User: A tryptophan stands out at this site, on a target helix near the edge of a sheet. The target is a LysR substrate-binding domain-containing protein from an unclassified Bradyrhizobium, possibly just one domain of it.

Target sequence: MDLRISATMHHVDFAREEVDLAVRHGDGNWPGLDAVRLCPERLFAVCSPKLLSGRRRISGVADVLKFPLIHLDSRSDWANWLRGVGIDDAAVTHGPVLNRASMVIDAAINGQGIALARTTLAAWDLINGRLALAFPESSPVSKTYWIVCPKATASLPKIATFRDWLLAEASNDLRQLKSLAATK

Starting minibinder, 64 residues: MSDEENTIAIKIELIGDTLFVDIILVSDSDELFYKKLLKSLKRIAKDNGLKLGEVEIEESEEEQ

In silico complex, binder last:
């Protein structure tokens, strides 16, 4: 088995680096590339299940401002989410701002507050019960995860088969999430 | 141009009944998706009657 390791601030050169496909976060528009959306996404409010029980529990969206809000990169996602549910966004001046999605998810798992998480990134922790949906409300996103490869190689059996496997896994996760939401 | 567009690059090889996957992480912000991808690869191999070969990860250095 062989391992390839590369670091870059820009998009990977598929031919030069012998890469078959990539997963990118964006709007799906990259010249020369075939792009298939991994799954539909929204931003959901997630937290430790511990915050949904006990005497200080979250009981509805009106409680959102009673807990620390955990931000990724900036406060704008929470501001947008609050406006989308009709809550004045002046309160988004509080809560930690973290610069990695993994740190945000871990803080939420540890009960440190409520985080916004994309469907794709939170699915596994939600399915396994480390996270729960704090509220049913969600907000739309303009960028999602895409499986990309050069148009010239997109139909090669190796690439098409692997892409279809990834899509099937994402669809399975989404189906499990919908089942969890239905049984609340 | 923003460097907020995260990329995980993937090289695939199937040798016999063993699936080999080389993963190149582009930035630290892709770490969470990488962990999800590893779990998916294990399930994919199991569901398709394949063995999953050793998967190694390179963590990226900062940009030029």
């Amino acid at each position: 088995m062989d391992l390839r390791i590369s670091a870059t601030m820009h998009h990977v050169d598929f031919a030069r680096e012998e890469v078959d496909l990539a997963v990118r976060h964006g709007d799906g528009n990259w010249p020369g590339l075939d792009a298939v959306r991994l799954c539909p996404e929204r931003l959901f409010a997630v937290c430790s299940p511990k915050l949904l029980s006990g005497r200080r529990r979250i009981s509805g969206v009106a409680d959102v401002l009673k807990f620390p809000l955990i931000h990724l990169d900036s406060r704008s996602d929470w501001a947008n989410w609050l406006r989308g549910v009709g809550i004045d966004d002046a309160a988004v001046t509080h809560g930690p701002v973290l610069n990695r999605a993994s740190m945000v998810i871990d803080a939420a798992i540890n009960g440190q507050g409520i985080a916004l998480a994309r469907t794709t990134l939170a699915a596994w922790d939600l399915i396994n019960g480390r996270l729960a949906l704090a509220f049913p409300e969600s907000s739309p996103v303009s960028k999602t995860y895409w499986i990309v490869c050069p148009k010239a190689t997109a139909s090669l059996p190796k690439i098409a088969t692997f892409r279809d496997w990834l899509l099937a896994e994402a669809s399975n996760d989404l189906r499990q999430l919908k089942s969890l939401a239905a049984t609340k | 141009m923003s460097d907020e567009e995260n990329t995980i690059a993937i090289k695939i090889e199937l040798i016999g009944d063993t699936l080999f996957v080389d993963i190149i992480l582009v930035s630290d912000s892709d770490e969470l998706f990488y962990k999800k991808l590893l779990k998916s690869l294990k399930r994919i191999a199991k569901d398709n009657g394949l063995k999953l070969g050793e998967v190694e990860i390179e963590e990226s250095e900062e940009e030029q």

How do they fit together?

Advisor: Every structure and outcome here is a computed prediction, with no binding measured. The target's Trp165 meets binder Leu19, Ile44, Asn48 and Leu50. The binder's first strand pairs with target Asp20 to Val23, while its helix lies across the target's helices.

User: Would the K36W variant be predicted to lose grip?

Advisor: No, its predicted grip tightens, making it the running best. In the binder's helix, Lys36 touches target Thr120 and forms a salt bridge with Asp173. With the pose shifted, tryptophan hydrogen-bonds to Asp173 and packs against Leu38, Thr120, Leu166, Glu169 and Ala170. The broad ring probably fills this partly nonpolar hollow better, while binder Lys39 takes over the salt bridge.

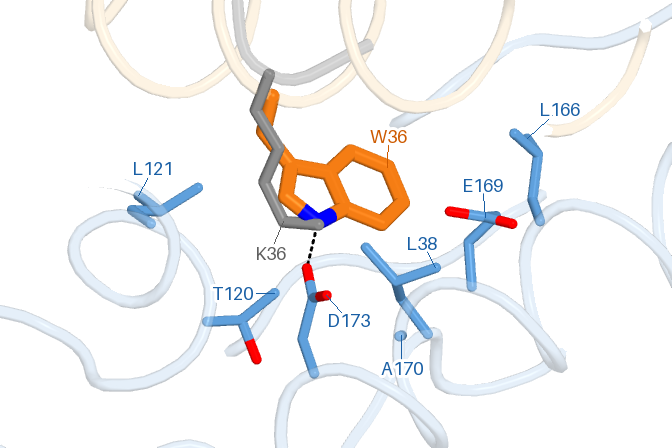
K36W, old side chain gray and new orange, with target residues including Leu38, Leu166 and Asp173 in blue. Here and below, any dashes link polar atoms that lie close in one sampled model; a bond that most other predictions lack is treated as absent in the text.

User: Rate E5Q+K42V+I44P as a modification.

Advisor: Very harmful, the prediction says. Loop residue Gln5 keeps glutamate's hydrogen bond to target Trp30, and helical Val42 makes little contact. Pro44 still meets target Trp165 and Glu169, but binder Ile12 loses some packing. Proline may distort the helix, though the three replacements are not separated here.

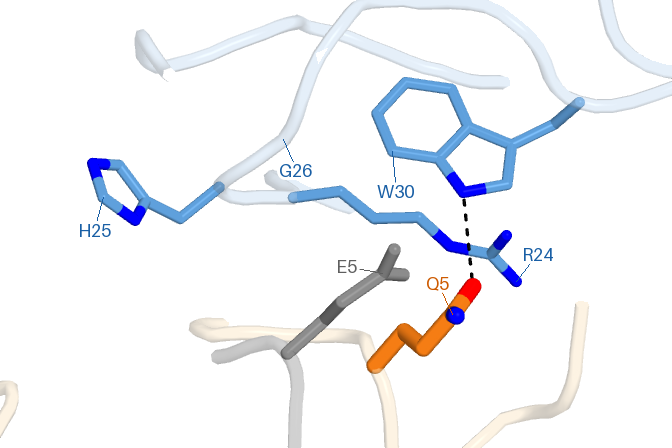
E5Q beside target Arg24 and Trp30.

User: What is the expected effect of E5N on binding?

Advisor: Essentially none is expected. The pose shifts, and the shorter asparagine trades the hydrogen bond to target Trp30 for contact with His11, suggesting that bond is dispensable.

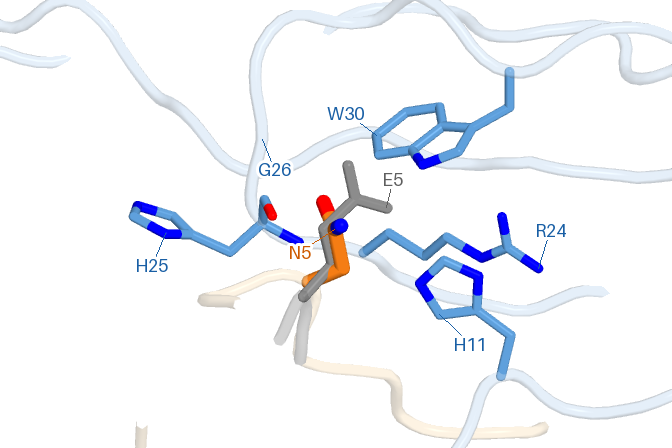
E5N near target His11 and Trp30.

User: Would S40R loosen the modelled grip?

Advisor: Yes, it is predicted to loosen. Ser40, in the helix, rests against target Glu169. Arginine also reaches Trp124 and pairs with Asp173, but binder Lys39 loses its own bridge there. The added positive charge may simply compete for an occupied partner.

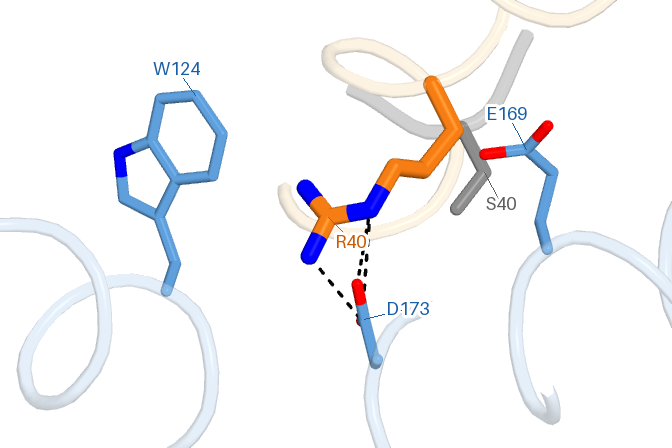
S40R with target Trp124, Glu169 and Asp173.

User: How does I44P rate alone?

Advisor: Harmful, by prediction. Isoleucine's packing against target Trp165 and Glu169 disappears, and binder Lys39 and Arg43 lose contacts too. Proline cannot donate a backbone hydrogen bond, so it probably unsettles this stretch of helix.

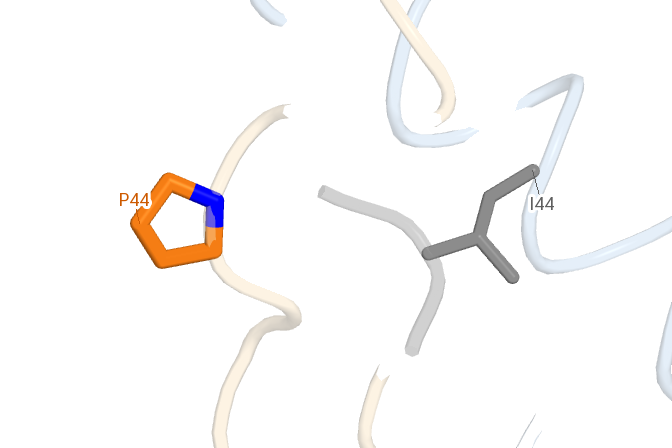
I44P, with the old binder overlaid on the new pose and no target residue close enough to draw.

User: What should V55E do to binding?

Advisor: No real change is expected. Valine in this binder loop only grazes target Arg4 and Ile5, and glutamate merely brushes Ile5, so little seems at stake.

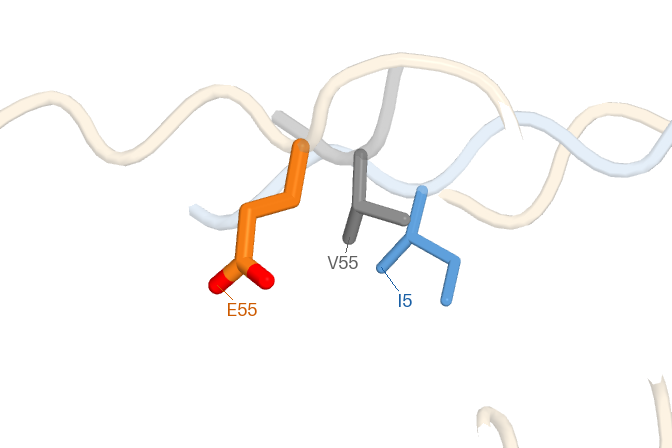
V55E near target Ile5, with the old binder overlaid on the new pose.

User: Would A9S cost any predicted grip?

Advisor: No, the modelled grip holds. In the first strand, alanine touches target Val12 and Val19. Serine keeps only Val19, but is apparently small enough to fit.

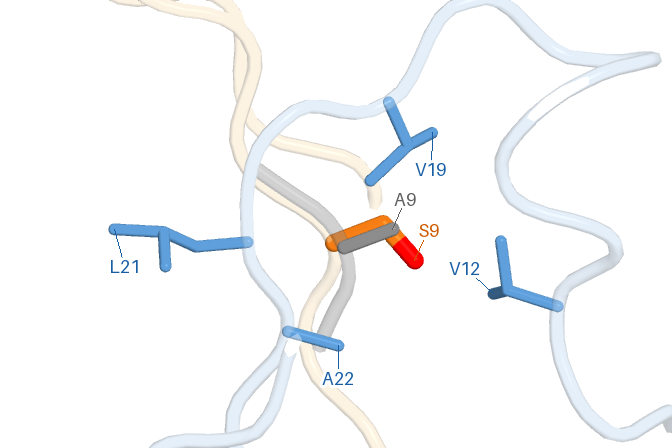
A9S beside target Val12 and Val19.

User: How would you rate I23A?

Advisor: Neutral, most likely. Ile23, in the second strand, hardly reaches target Ser6. With alanine the pose shifts and a backbone hydrogen bond forms with target Arg4, without evident benefit.

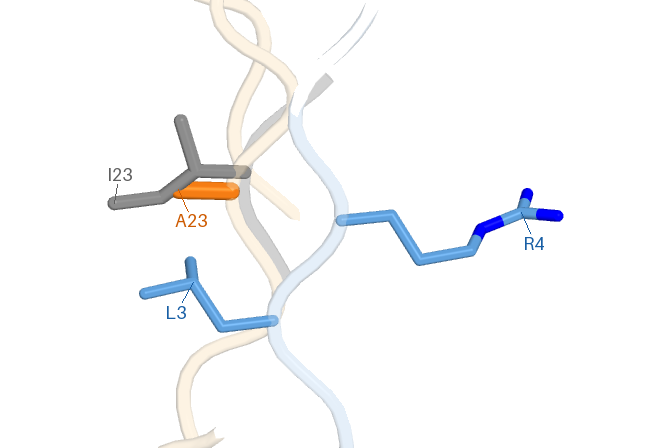
I23A near target Leu3 and Arg4.

User: What is expected from E5Q+L19M+S27Y?

Advisor: About the same predicted binding. Gln5 loses the bond to target Trp30, and loop residue Tyr27 finds no lasting partner. In the second strand, Met19 keeps leucine's contact with target Trp165 and adds the target's first few residues. Gains and losses may cancel.

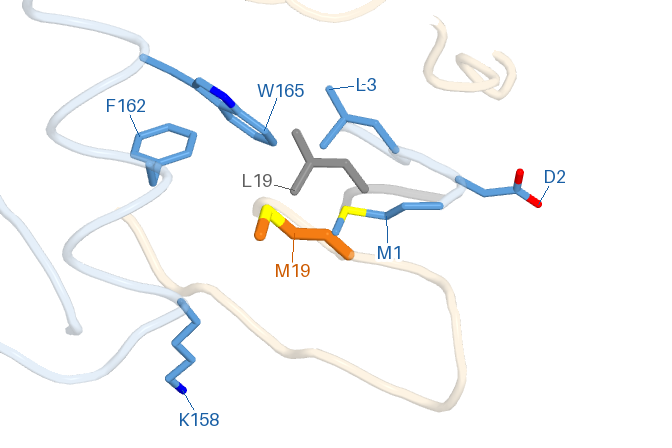
L19M with target Met1, Leu3 and Trp165.

User: Does the computed grip slip with I57Y?

Advisor: No, it is predicted to stay much the same. The third strand loses its backbone hydrogen bond to target Arg4, and tyrosine makes no stable contact, so that pairing appears unimportant.

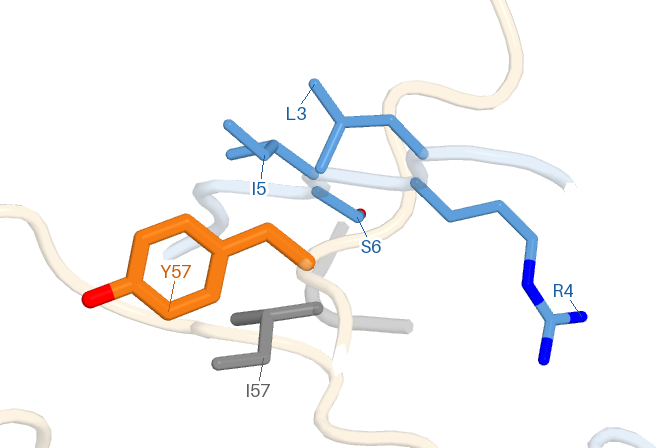
I57Y near target Arg4 and Ile5.

User: Rate K11R+I24Q+L37A.

Advisor: Harmful, according to the prediction. In the first strand, Arg11 touches target Glu18 but lacks lysine's salt bridge. Positions 24 and 37 hardly touch the target before or after. Losing two large nonpolar side chains might weaken the binder's own core, but no single replacement can be blamed.

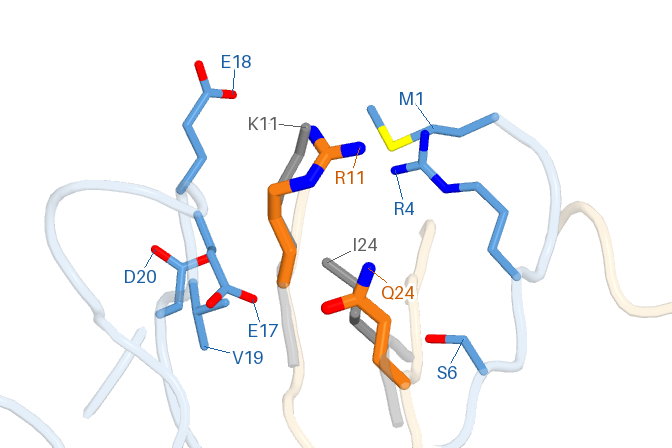
K11R and I24Q near target Glu17, Glu18 and Val19.

User: What effect should I24F have?

Advisor: Next to none is expected. Phenylalanine keeps this second-strand position nonpolar and turns a glancing touch on target Val19 into packing, which apparently adds little.

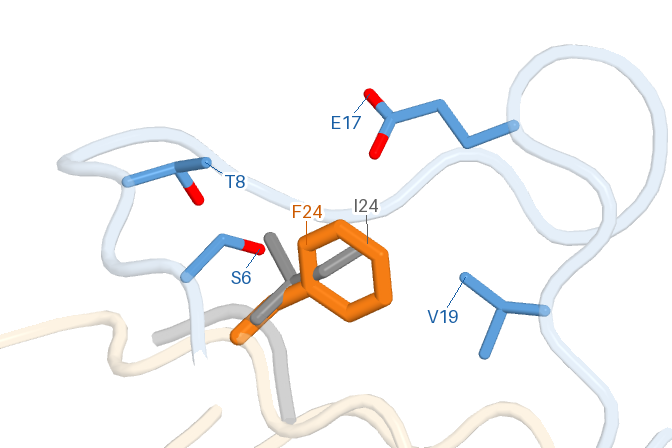
I24F beside target Val19.

User: Would T7D weaken the predicted hold?

Advisor: No, the modelled hold strengthens, and this becomes the running best. Just before the first strand, threonine only rests against target Arg24. In a shifted pose, aspartate forms a salt bridge with it, hydrogen-bonds to Val12's backbone and touches His11 and Ala22. Matching the arginine's charge plausibly anchors this end of the strand.

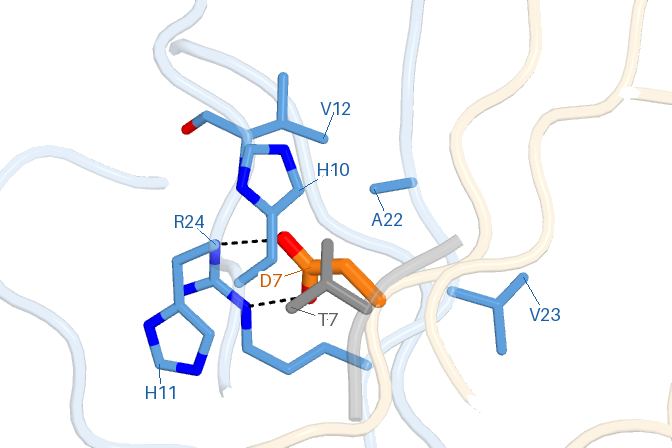
T7D with target His11, Val12 and Arg24.

User: How does D3P+K11A+I12V rate?

Advisor: Neutral, as modelled. Position 3, near the binder's tip, has little contact to lose. Ala11 gives up the salt bridge to target Glu18. Val12 loses isoleucine's packing on target Leu21 but keeps Phe162 and the backbone's bonds to Asp20 and Lys158, which may matter more.

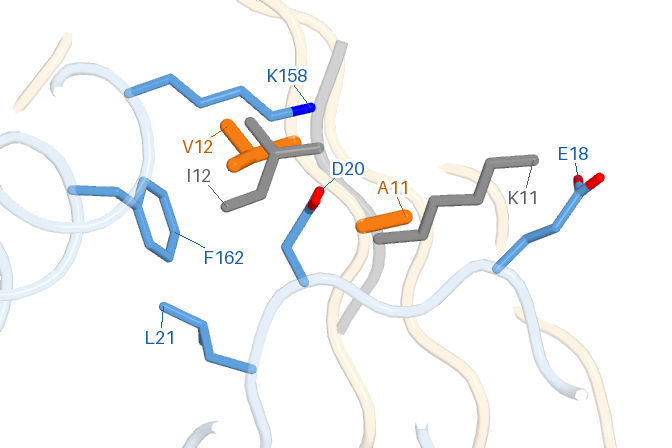
I12V and K11A near target Glu18, Asp20 and Phe162.

User: What is the forecast for N6D+D7E+D47Y?

Advisor: Binding is expected to stay level. Loop residue Asp6 gains a salt bridge with target Arg118, and Glu7 preserves the one with Arg24. Tyr47 removes a negative charge near target Glu169, but binder Arg43 loses its bridge to Asp173, perhaps offsetting the gains.

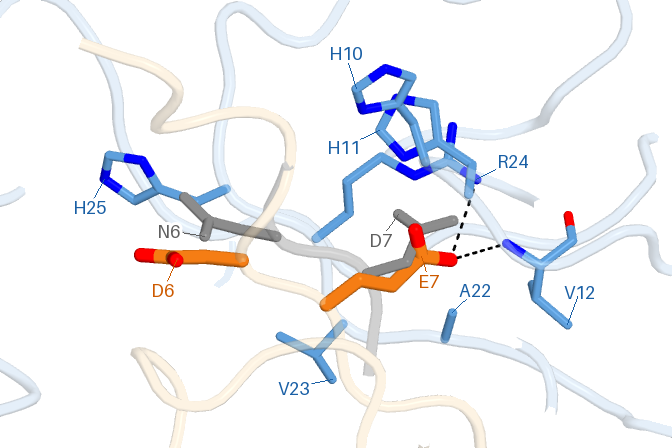
D7E and N6D near target His11, Arg24 and His25.

User: Would E5T+S29L+F33A give up predicted grip?

Advisor: No, the computed grip tightens, giving a new running best. Thr5 loses glutamate's contact with target Met9, and loop position 29 has no firm partner either way. In the helix, Phe33 packs against target Val23, Leu38, Thr120 and Tyr145, while alanine keeps only Tyr145. Elsewhere, binder Asn6, Ala9 and Ile12 gain packing. Less bulk might let the strand settle, but the contacts do not establish which replacement helps.

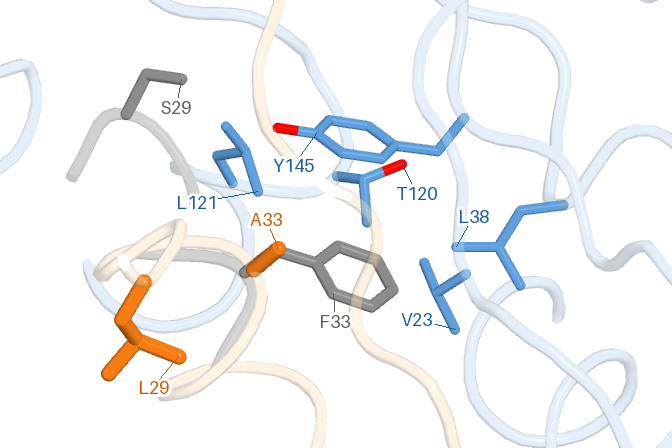
F33A and S29L with target Val23, Leu38 and Tyr145.

User: Rate R43K.

Advisor: Neutral, most likely. From the helix, arginine bridges to both target Glu169 and Asp173. Lysine keeps only Glu169, which seems sufficient.

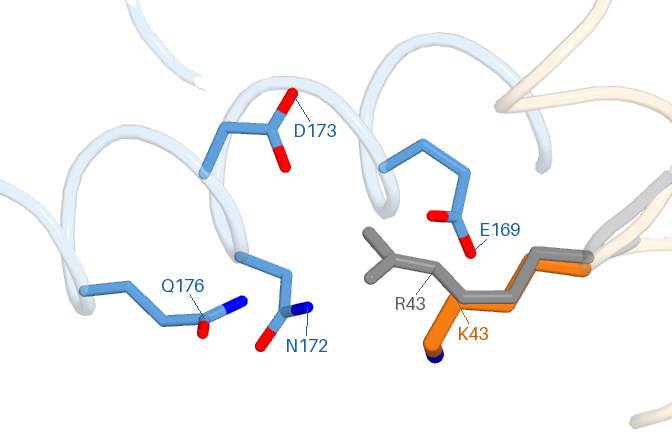
R43K beside target Glu169 and Asp173.

User: What is K11P expected to do?

Advisor: It is expected to diminish binding sharply. Both side chains only skim the target, but the pose shifts and binder Asn6, Ala9 and Ile24 lose packing. Since alanine is tolerated here in a combined variant, proline probably acts through the backbone, distorting the paired strand.

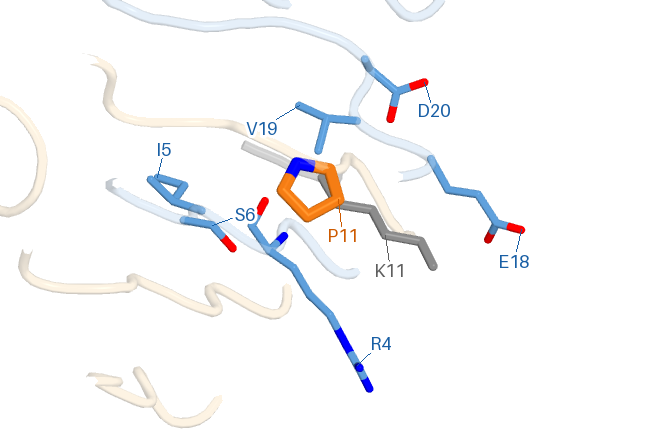
K11P near target Glu18, Val19 and Asp20.

User: Which design comes out best overall?

Advisor: The one carrying E5T+T7D+S29L+F33A+K36W. It is predicted to bind far better than the start, with a confidently modelled interface.

Final sequence: MSDETNDIAIKIELIGDTLFVDIILVSDLDELAYKWLLKSLKRIAKDNGLKLGEVEIEESEEEQ

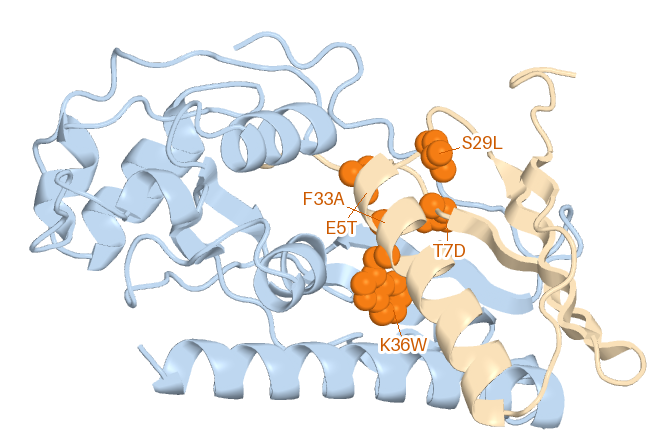
The final complex, target pale blue and binder pale orange, with changed side chains as orange spheres.

User: What does this target want from a binder?

Advisor: The predictions favor an intact strand at binder positions 8 to 12, bonded to the target's sheet edge, with nonpolar residues at 10 and 12 against target Phe162. Position 7 suits an acidic side chain facing target Arg24.

Along the binder's helix, they favor tryptophan at 36, in the hollow by target Leu38 and Leu166. The best design also has Leu32 against target Ile105 and Leu121, Ile44 against Trp165, and positive residues at 39 and 43 facing Asp173 and Glu169. Position 33 need not be bulky, at least alongside E5T+S29L.

They disfavor proline at binder positions 11 and 44, arginine at 40, and the combination K11R+I24Q+L37A. Extra contacts with the target's N-terminal residues bring no predicted gain.